Editing a nanobody against a RelE/ParE family toxin

The surface this nanobody covers on its target, a RelE/ParE family toxin from a type II toxin-antitoxin system of Pseudomonadota, spans two helices and the edge of a neighboring strand. Hydrophobic side chains fill the middle, and acidic ones dot the rim.

The target sequence is MKDLDRLYEFGVEQFGLKQADRYFDGLIARFEIIARNPWLAPAVEHLLSGLRRSVYFSHSIYYLSDASGIQIIRILGREDVTQALR

The starting nanobody is QVQLQESGGGLVQAGGSLRLSCAASGTTLRFYYVGWYRQAPGKEREFVATILPTGITNYADSVKGRFTISRDNAKNTVYLQMNSLKPEDTAVYYCAVGSVLNLGRVLRYDYWGQGTQVTVSS

The predicted pose of the binder on its target:
Amino acid sequence: MKDLDRLYEFGVEQFGLKQADRYFDGLIARFEIIARNPWLAPAVEHLLSGLRRSVYFSHSIYYLSDASGIQIIRILGREDVTQALR
Amino acid sequence: QVQLQESGGGLVQAGGSLRLSCAASGTTLRFYYVGWYRQAPGKEREFVATILPTGITNYADSVKGRFTISRDNAKNTVYLQMNSLKPEDTAVYYCAVGSVLNLGRVLRYDYWGQGTQVTVSS
């Protein structure tokens, strides 16, 4: 949750509420896609056993899955959103 | 600390309407799915409606067409508009929130409200 809050506050600050909401609605929709088919994204076993990574624009979604669903562990930007808009 | 405050319950005549509110504090609902559940005396808690942060909604068959769930992210509040109320709708209504970080076949709720009583008289 800390990653989502941090990224959202930054996005609202830099791009305004409307653009930040649009981006994060798409991000949440990606979470739903991952939940339906957790194995489509590549495994990153070298970081943690069972961990997978799904890329959404400038962010990587790291998650684990089991029979009941997915748990998103981290959401990390390869670059800051500010850097991406230079 | 996340807290949920339900309001809007009460006594209403059959055919009437009520609007329930679930106001959240200690977190933003921006990244939570919100569900309404109800429990009548002597019965198991039953699903009423859910709304995702994206606005996608789902309803129990028993309330489709009569109830509408909505959210206002600016007010950090979710609403349940209940129209054409029936005595069978009498129950304690609970709001619950679950993180979008944990999605799957079975919805999980991290926080529950205290409940608000809805009583529909004949």
């Amino acid at each position: 949750m800390k990653d989502l809050d941090r990224l959202y506050e930054f996005g609202v600050e830099q791009f305004g509420l409307k653009q930040a909401d649009r981006y994060f609605d798409g991000l949440i929709a990606r979470f739903e896609i991952i939940a339906r088919n957790p194995w489509l994204a590549p495994a990153v076993e070298h970081l943690l056993s069972g961990l997978r990574r799904s890329v959404y624009f400038s962010h990587s979604i790291y998650y684990l899955s089991d029979a009941s669903g997915i748990q998103i562990i981290r959401i990390l930007g390869r670059e800051d959103v500010t850097q991406a808009l230079r | 600390q996340v807290q949920l405050q339900e309001s809007g319950g009460g006594l209403v005549q059959a055919g009437g309407s009520l609007r329930l509110s679930c106001a959240a504090s200690g977190t933003t609902l921006r990244f939570y799915y919100v569900g309404w559940y109800r429990q009548a005396p002597g019965k198991e808690r039953e699903f009423v409606a859910t709304i995702l942060p994206t606005g996608i909604t789902n309803y129990a068959d028993s309330v489709k067409g009569r109830f509408t769930i909505s959210r206002d992210n600016a007010k950090n509040t979710v609403y349940l508009q209940m129209n054409s109320l029936k005595p069978e709708d009498t129950a304690v209504y609970y709001c619950a929130v679950g993180s979008v970080l944990n999605l799957g076949r079975v919805l999980r709720y991290d926080y529950w409200g205290q409940g608000t009583q809805v009583t529909v008289s004949s």

Numbering runs sequentially along each chain, without an antibody scheme. All structures here are predicted, and every effect on binding is judged by computation, not measured. Each variant carries edits to the nanobody and is compared with the parent, the best design so far.

What do R30N and G104A do together? The variant comes out behind in the prediction, with no reliable pose. In the parent, Arg30 of CDR1 forms salt bridges with the target's Asp21 and Asp25, while Gly104 of CDR3 skims its Ser68 and Gly69. Neutral asparagine cannot keep those bridges, a plausible cost, though the alanine may contribute.

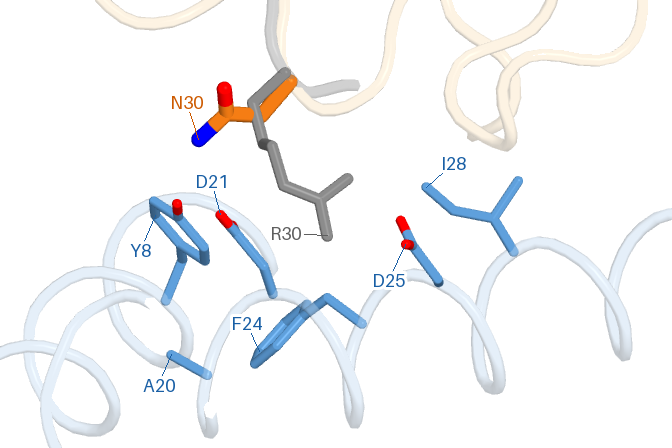
R30N laid onto the parent's pose near target Tyr8, Asp21 and Asp25, with the old side chain gray, the new one orange and target residues blue. Each close-up shows one of several predicted models, with close polar atoms joined by dashes; only those that persist from model to model count as bonds in the text.

How about I56L with L101F? This pair underperforms in silico and leaves the binding mode uncertain. Ile56 in CDR2 only grazes the target's Glu32, but Leu101 in CDR3 nestles against its Met1, Leu4 and Ile72. A rigid ring might crowd that space.

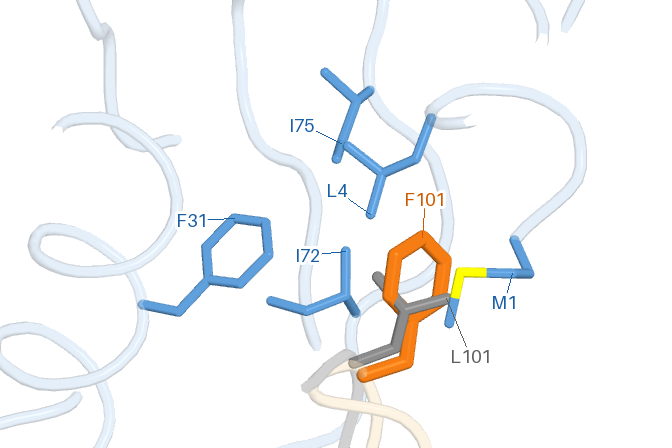
L101F beside target Met1, Leu4 and Ile72.

What happens with R30K and Y32H? They are predicted to diminish binding, and no dependable complex emerges. Lysine keeps the charge facing the target's aspartates but lacks arginine's broad hydrogen-bonding tip. Histidine replaces a CDR1 tyrosine that leans on the target's Met1, so either edit could be responsible.

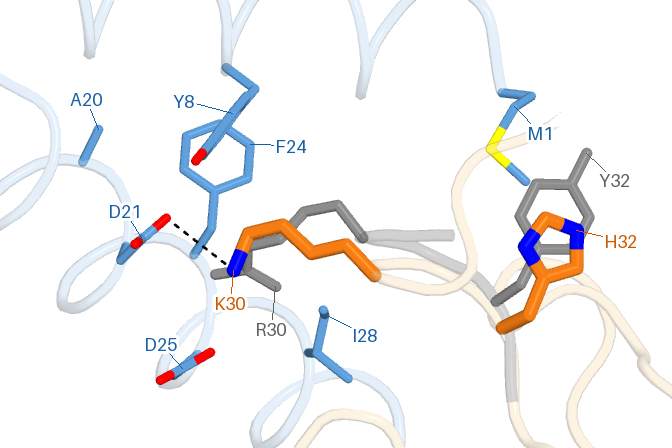
R30K and Y32H near target Met1, Tyr8, Asp21 and Asp25.

Where do S99L and N102E lead? The variant falls behind in the prediction, its placement unresolved. Both original CDR3 residues make only glancing contact, Ser99 with the target's Met1 and Asn102 with its Ile70 and Gln71. Such light contacts do not explain the loss.

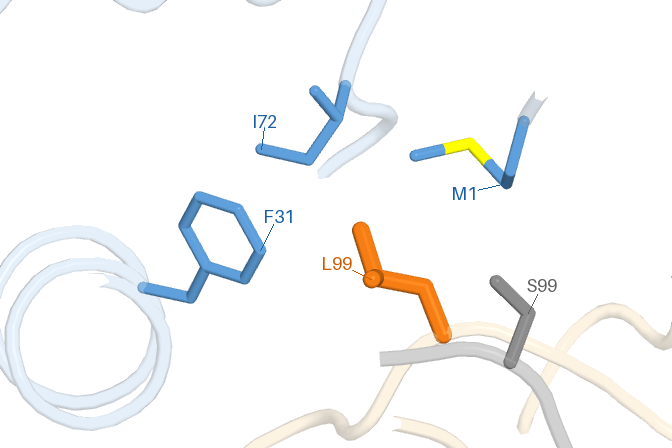
S99L near target Met1, Phe31 and Ile72.

What does G104L do alone? It underperforms in silico, without a trustworthy pose. Leucine puts a greasy side chain beside the target's Ser68 and Gly69, and perhaps this polar turn offers it little to bury against.

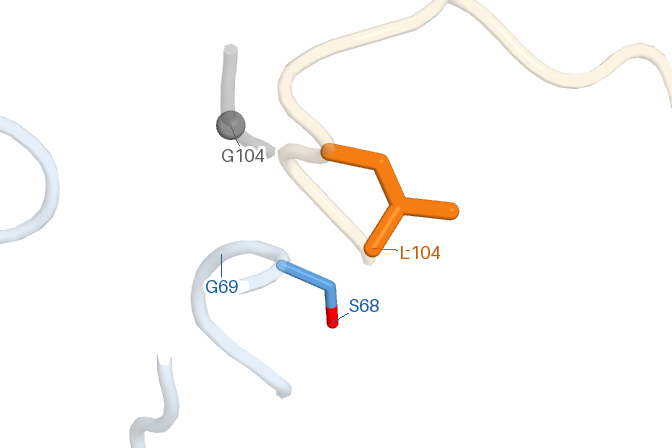
G104L beside target Ser68 and Gly69.

How do T54V and V100I fare? Predicted binding diminishes, and the docking becomes doubtful. Thr54 in CDR2 meets the target's Asp25 and Ile28, and Val100 in CDR3 rests on its Ile28 and Phe31. Losing a hydroxyl near an acid or adding a carbon to a snug contact could each matter.

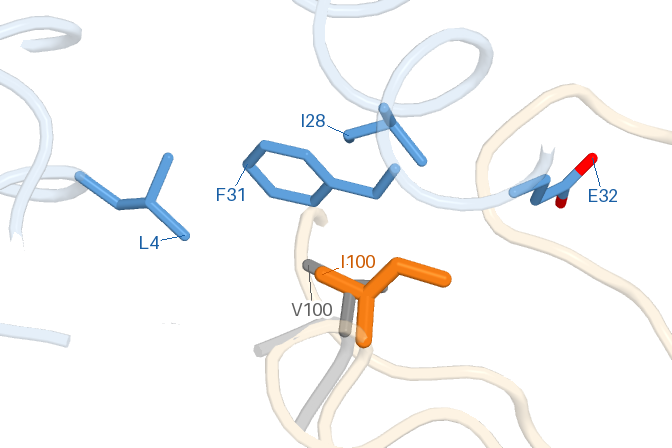
V100I among target Leu4, Ile28, Phe31 and Glu32.

What is the effect of I56P? The variant comes out about level in the prediction, though its pose is unreliable. Ile56 has little contact beyond brushing the target's Glu32, which may explain the tie. The parent stays.

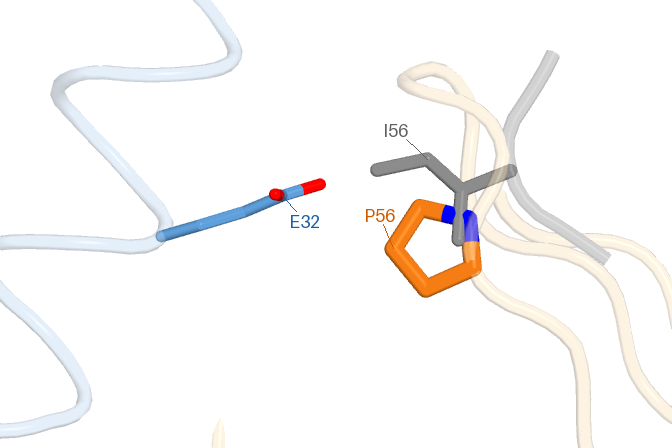
I56P near target Glu32.

And V100L with V106K? The pair underperforms in silico and yields no convincing arrangement. Val106 in CDR3 has no lasting target contact, so suspicion leans toward the longer leucine against the target's Ile28 and Phe31, although the added charge is not ruled out.

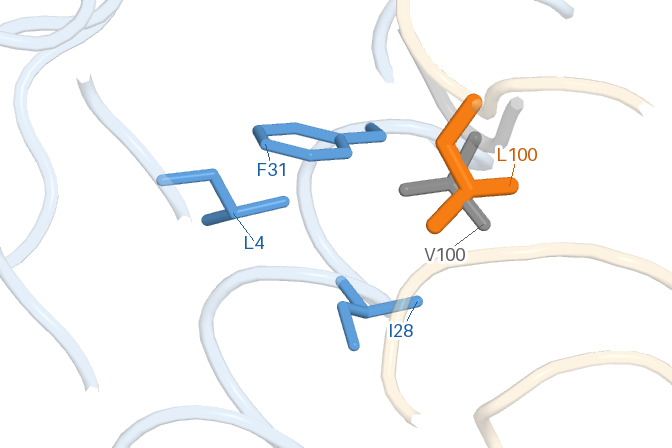
V100L beside target Leu4, Ile28 and Phe31.

What follows from Y32F and G104V? This variant comes out behind in the prediction, with its position in doubt. Phenylalanine drops the hydroxyl from the ring beside the target's Met1. Valine, like leucine earlier, brings a nonpolar group to the target's Ser68 turn, but the two effects cannot be separated.

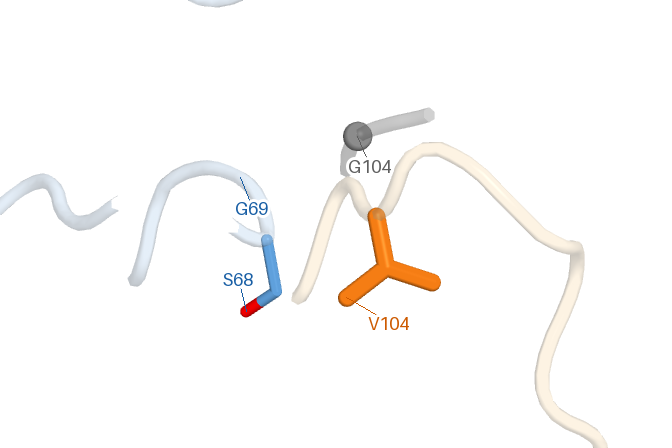
G104V next to target Ser68 and Gly69.

How does L101V compare? Predicted binding is essentially unchanged, so the parent stays. Valine loses the target's Leu4 but keeps Met1, Ile72 and the backbone hydrogen bond to Ile72. Elsewhere, the nanobody's Thr54 reaches target Ala29, and its Arg30 loses a hydrogen bond to the backbone of target Asp21. Leucine's full length seems dispensable.

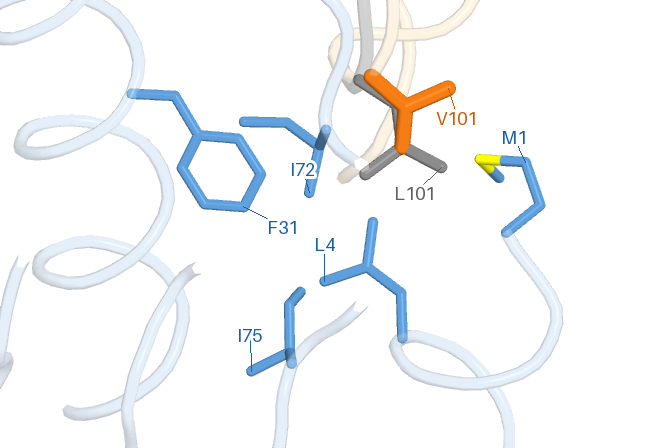
L101V near target Met1, Leu4 and Ile72.

What about F31E with N102D? The edits are predicted to diminish binding, and the complex is poorly defined. The nanobody's Phe31, in CDR1, sits among the target's Met1, Leu4, Tyr8, Phe24 and Ile28. Glutamate would put a charge in that oily cluster, while aspartate adds another near the target's strand.

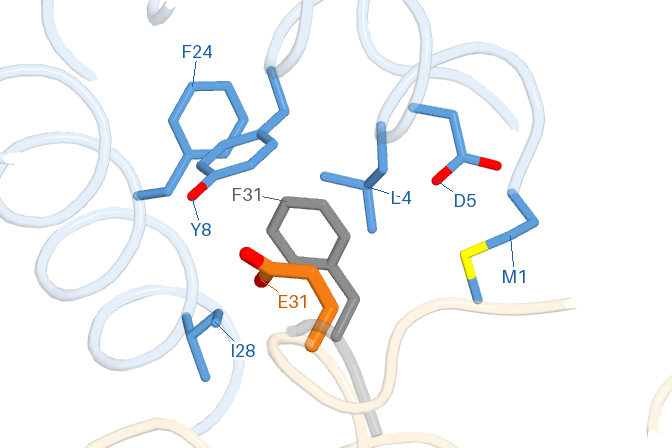
F31E laid onto the parent's pose among target Leu4, Tyr8, Phe24 and Ile28.

What does F31E do by itself? It too underperforms in silico, again lacking a credible pose. This edit is thus enough to cause a loss, probably because a carboxylate is costly to bury and cannot replace the ring's hydrophobic contacts.

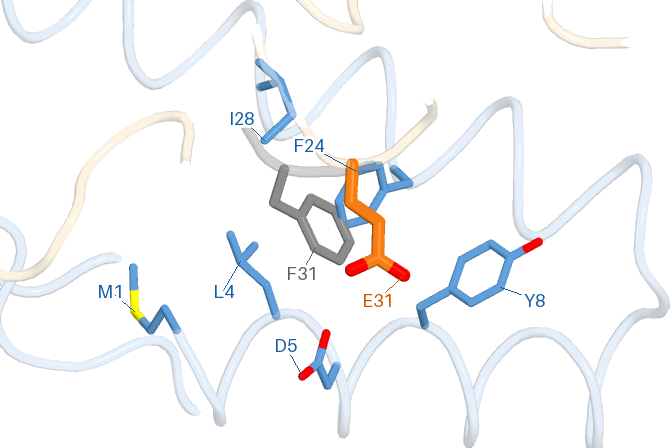
F31E facing target Met1, Leu4, Tyr8, Phe24 and Ile28.

How does T54K play out? The prediction puts it behind the parent and cannot settle its placement. Lysine might seem a natural partner for the target's Asp25, but threonine also fits against its Ile28, where a long charged chain may sit poorly.

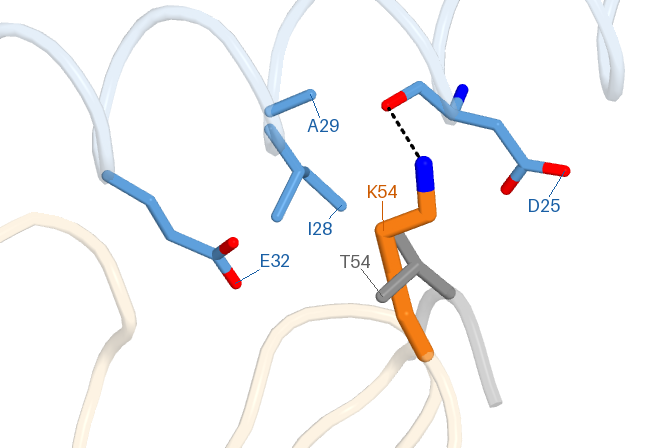
T54K near target Asp25, Ile28 and Glu32.

What comes of R30E and L101G? The variant underperforms in silico, with no secure pose. Glutamate would face the target's Asp21 and Asp25 with a like charge. Glycine removes the side chain beside the target's Ile72 and may loosen CDR3, so both edits are suspects.

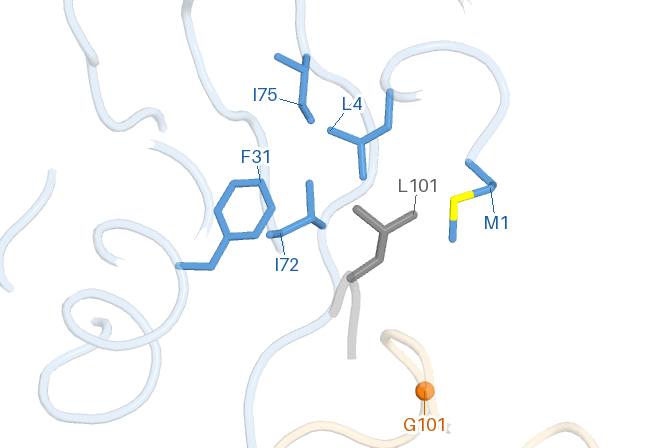
L101G laid onto the parent's pose near target Met1, Leu4 and Ile72.

What does G104R change? It is predicted to boost binding and becomes the parent. Where glycine only skimmed the turn, arginine lies along the target's Ser68 and Gly69, forms a salt bridge with Asp66, and hydrogen bonds to Ser68 and the Ile70 backbone. The nanobody's Leu101 also gains contact with target Phe31. Since leucine lost ground at position 104, the benefit probably comes from polar partnerships more than bulk.

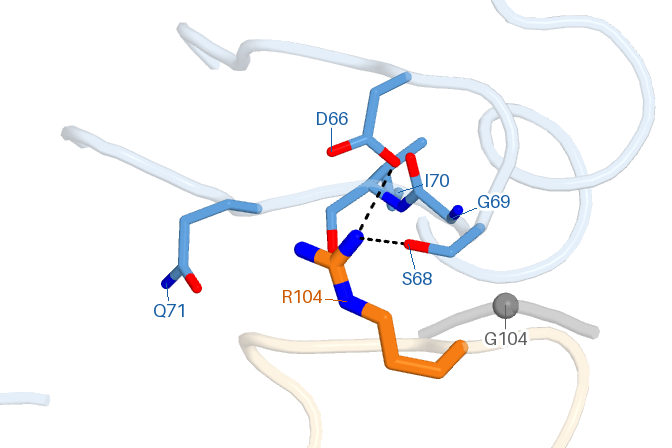
G104R with target Asp66, Ser68, Gly69 and Ile70.

How do S99H and L101S perform? Together they come out far ahead in the prediction, and both carry forward. His99 settles against the target's Met1, which serine only grazed, while the nanobody's Phe31 and Tyr32 let go of it. Ser101 gives up the target's Leu4 and Phe31 but retains Met1, Ile72 and the backbone hydrogen bonds with Gln71 and Ile72. A smaller residue may let CDR3 seat more comfortably, but the contacts do not fully explain so large a gain, and neither edit can claim it alone.

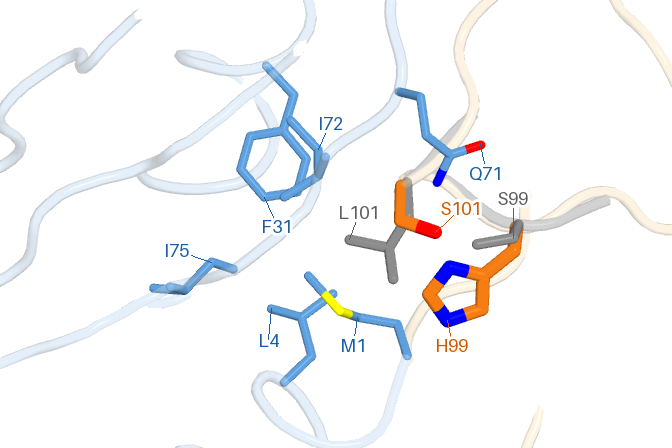
L101S and S99H near target Met1, Gln71 and Ile72.

What do R105L and Y109F bring to CDR3? The variant outperforms the parent in silico and replaces it. Arg105 offered just a backbone hydrogen bond to the target's Ser68. Leucine keeps that bond and adds packing against the target's Ala35, Arg36 and Ser68, as the nanobody's Leu103 releases Ala35. Removing a positive charge near target Arg36 may help too. Position 109 has no persistent target contact either way, so leucine is the likelier contributor, though it is not tested alone.

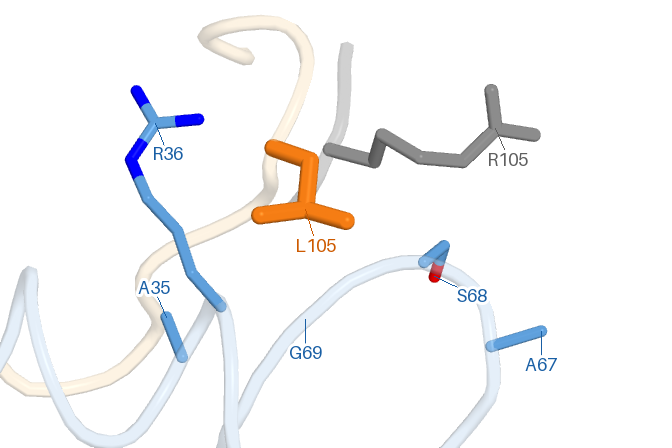
R105L beside target Ala35, Arg36 and Ser68.

What difference does L103I make? It is predicted to diminish binding sharply. Isoleucine keeps the target's Phe31 and the backbone hydrogen bond with Ile70, but trades Glu32 for Ala35, which the nanobody's Leu105 then loses. Branching closer to the backbone apparently upsets how these CDR3 neighbors share the helix.

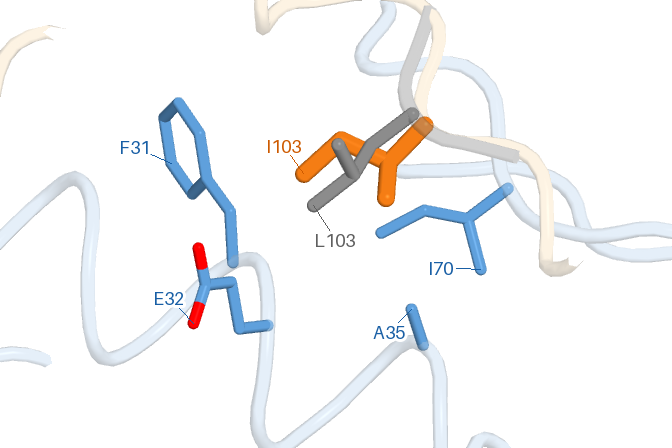
L103I among target Phe31, Glu32, Ala35 and Ile70.

How do S101N and L105F turn out? The pair comes out far behind in the prediction. Asn101 keeps serine's contacts, and Phe105 keeps leucine's while also reaching the target's Ala67 and Gly69. The larger side chains may strain the fit, but the contacts do not explain the drop.

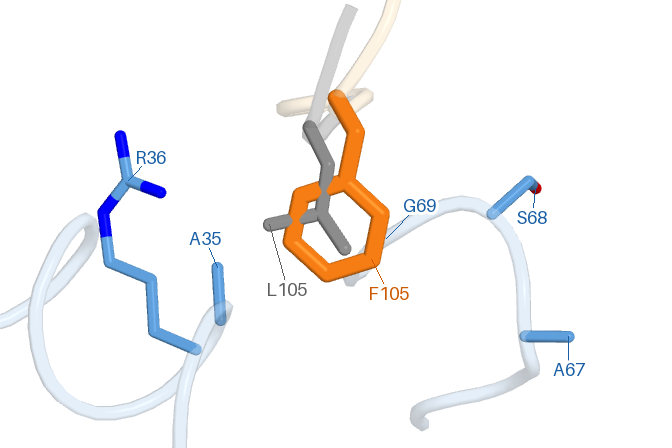
L105F near target Ala35, Arg36, Ala67, Ser68 and Gly69.

The best design overall carries S99H, L101S, G104R, R105L and Y109F, all in CDR3. It far outperforms the start in silico, with a confidently predicted interface.

Its sequence is QVQLQESGGGLVQAGGSLRLSCAASGTTLRFYYVGWYRQAPGKEREFVATILPTGITNYADSVKGRFTISRDNAKNTVYLQMNSLKPEDTAVYYCAVGHVSNLRLVLRFDYWGQGTQVTVSS

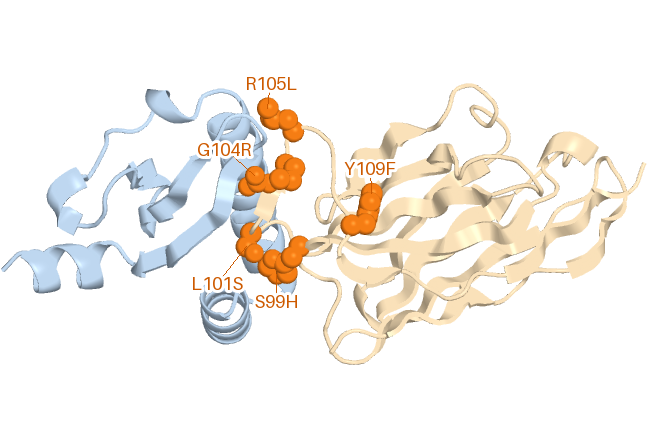
The final complex, with the target pale blue, the nanobody pale orange and side chains that differ from the start as orange spheres.

On the target's helices, the predictions favor a nanobody with arginine at 30 for the target's Asp21 and Asp25, an aromatic ring at 31 for its Leu4, Tyr8, Phe24 and Ile28, and compact Thr54 and Val100 around its Ile28. Along the target's strand and turn, they favor CDR3 backbone hydrogen bonds to Ser68, Ile70 and Ile72, with arginine at 104 reaching the target's Asp66. Leucine at 103 suits the target's Phe31 and Glu32, and leucine at 105 appears to suit its Ala35 and Arg36. Histidine at 99 and a small serine at 101 are favored as a pair beside the target's Met1.

The predictions argue against an acid at nanobody position 31, lysine at 54, isoleucine at 103 and leucine at 104. With less certainty, since these edits come in pairs, they also discourage replacing the nanobody's Arg30, enlarging its Val100, or combining Asn101 with Phe105.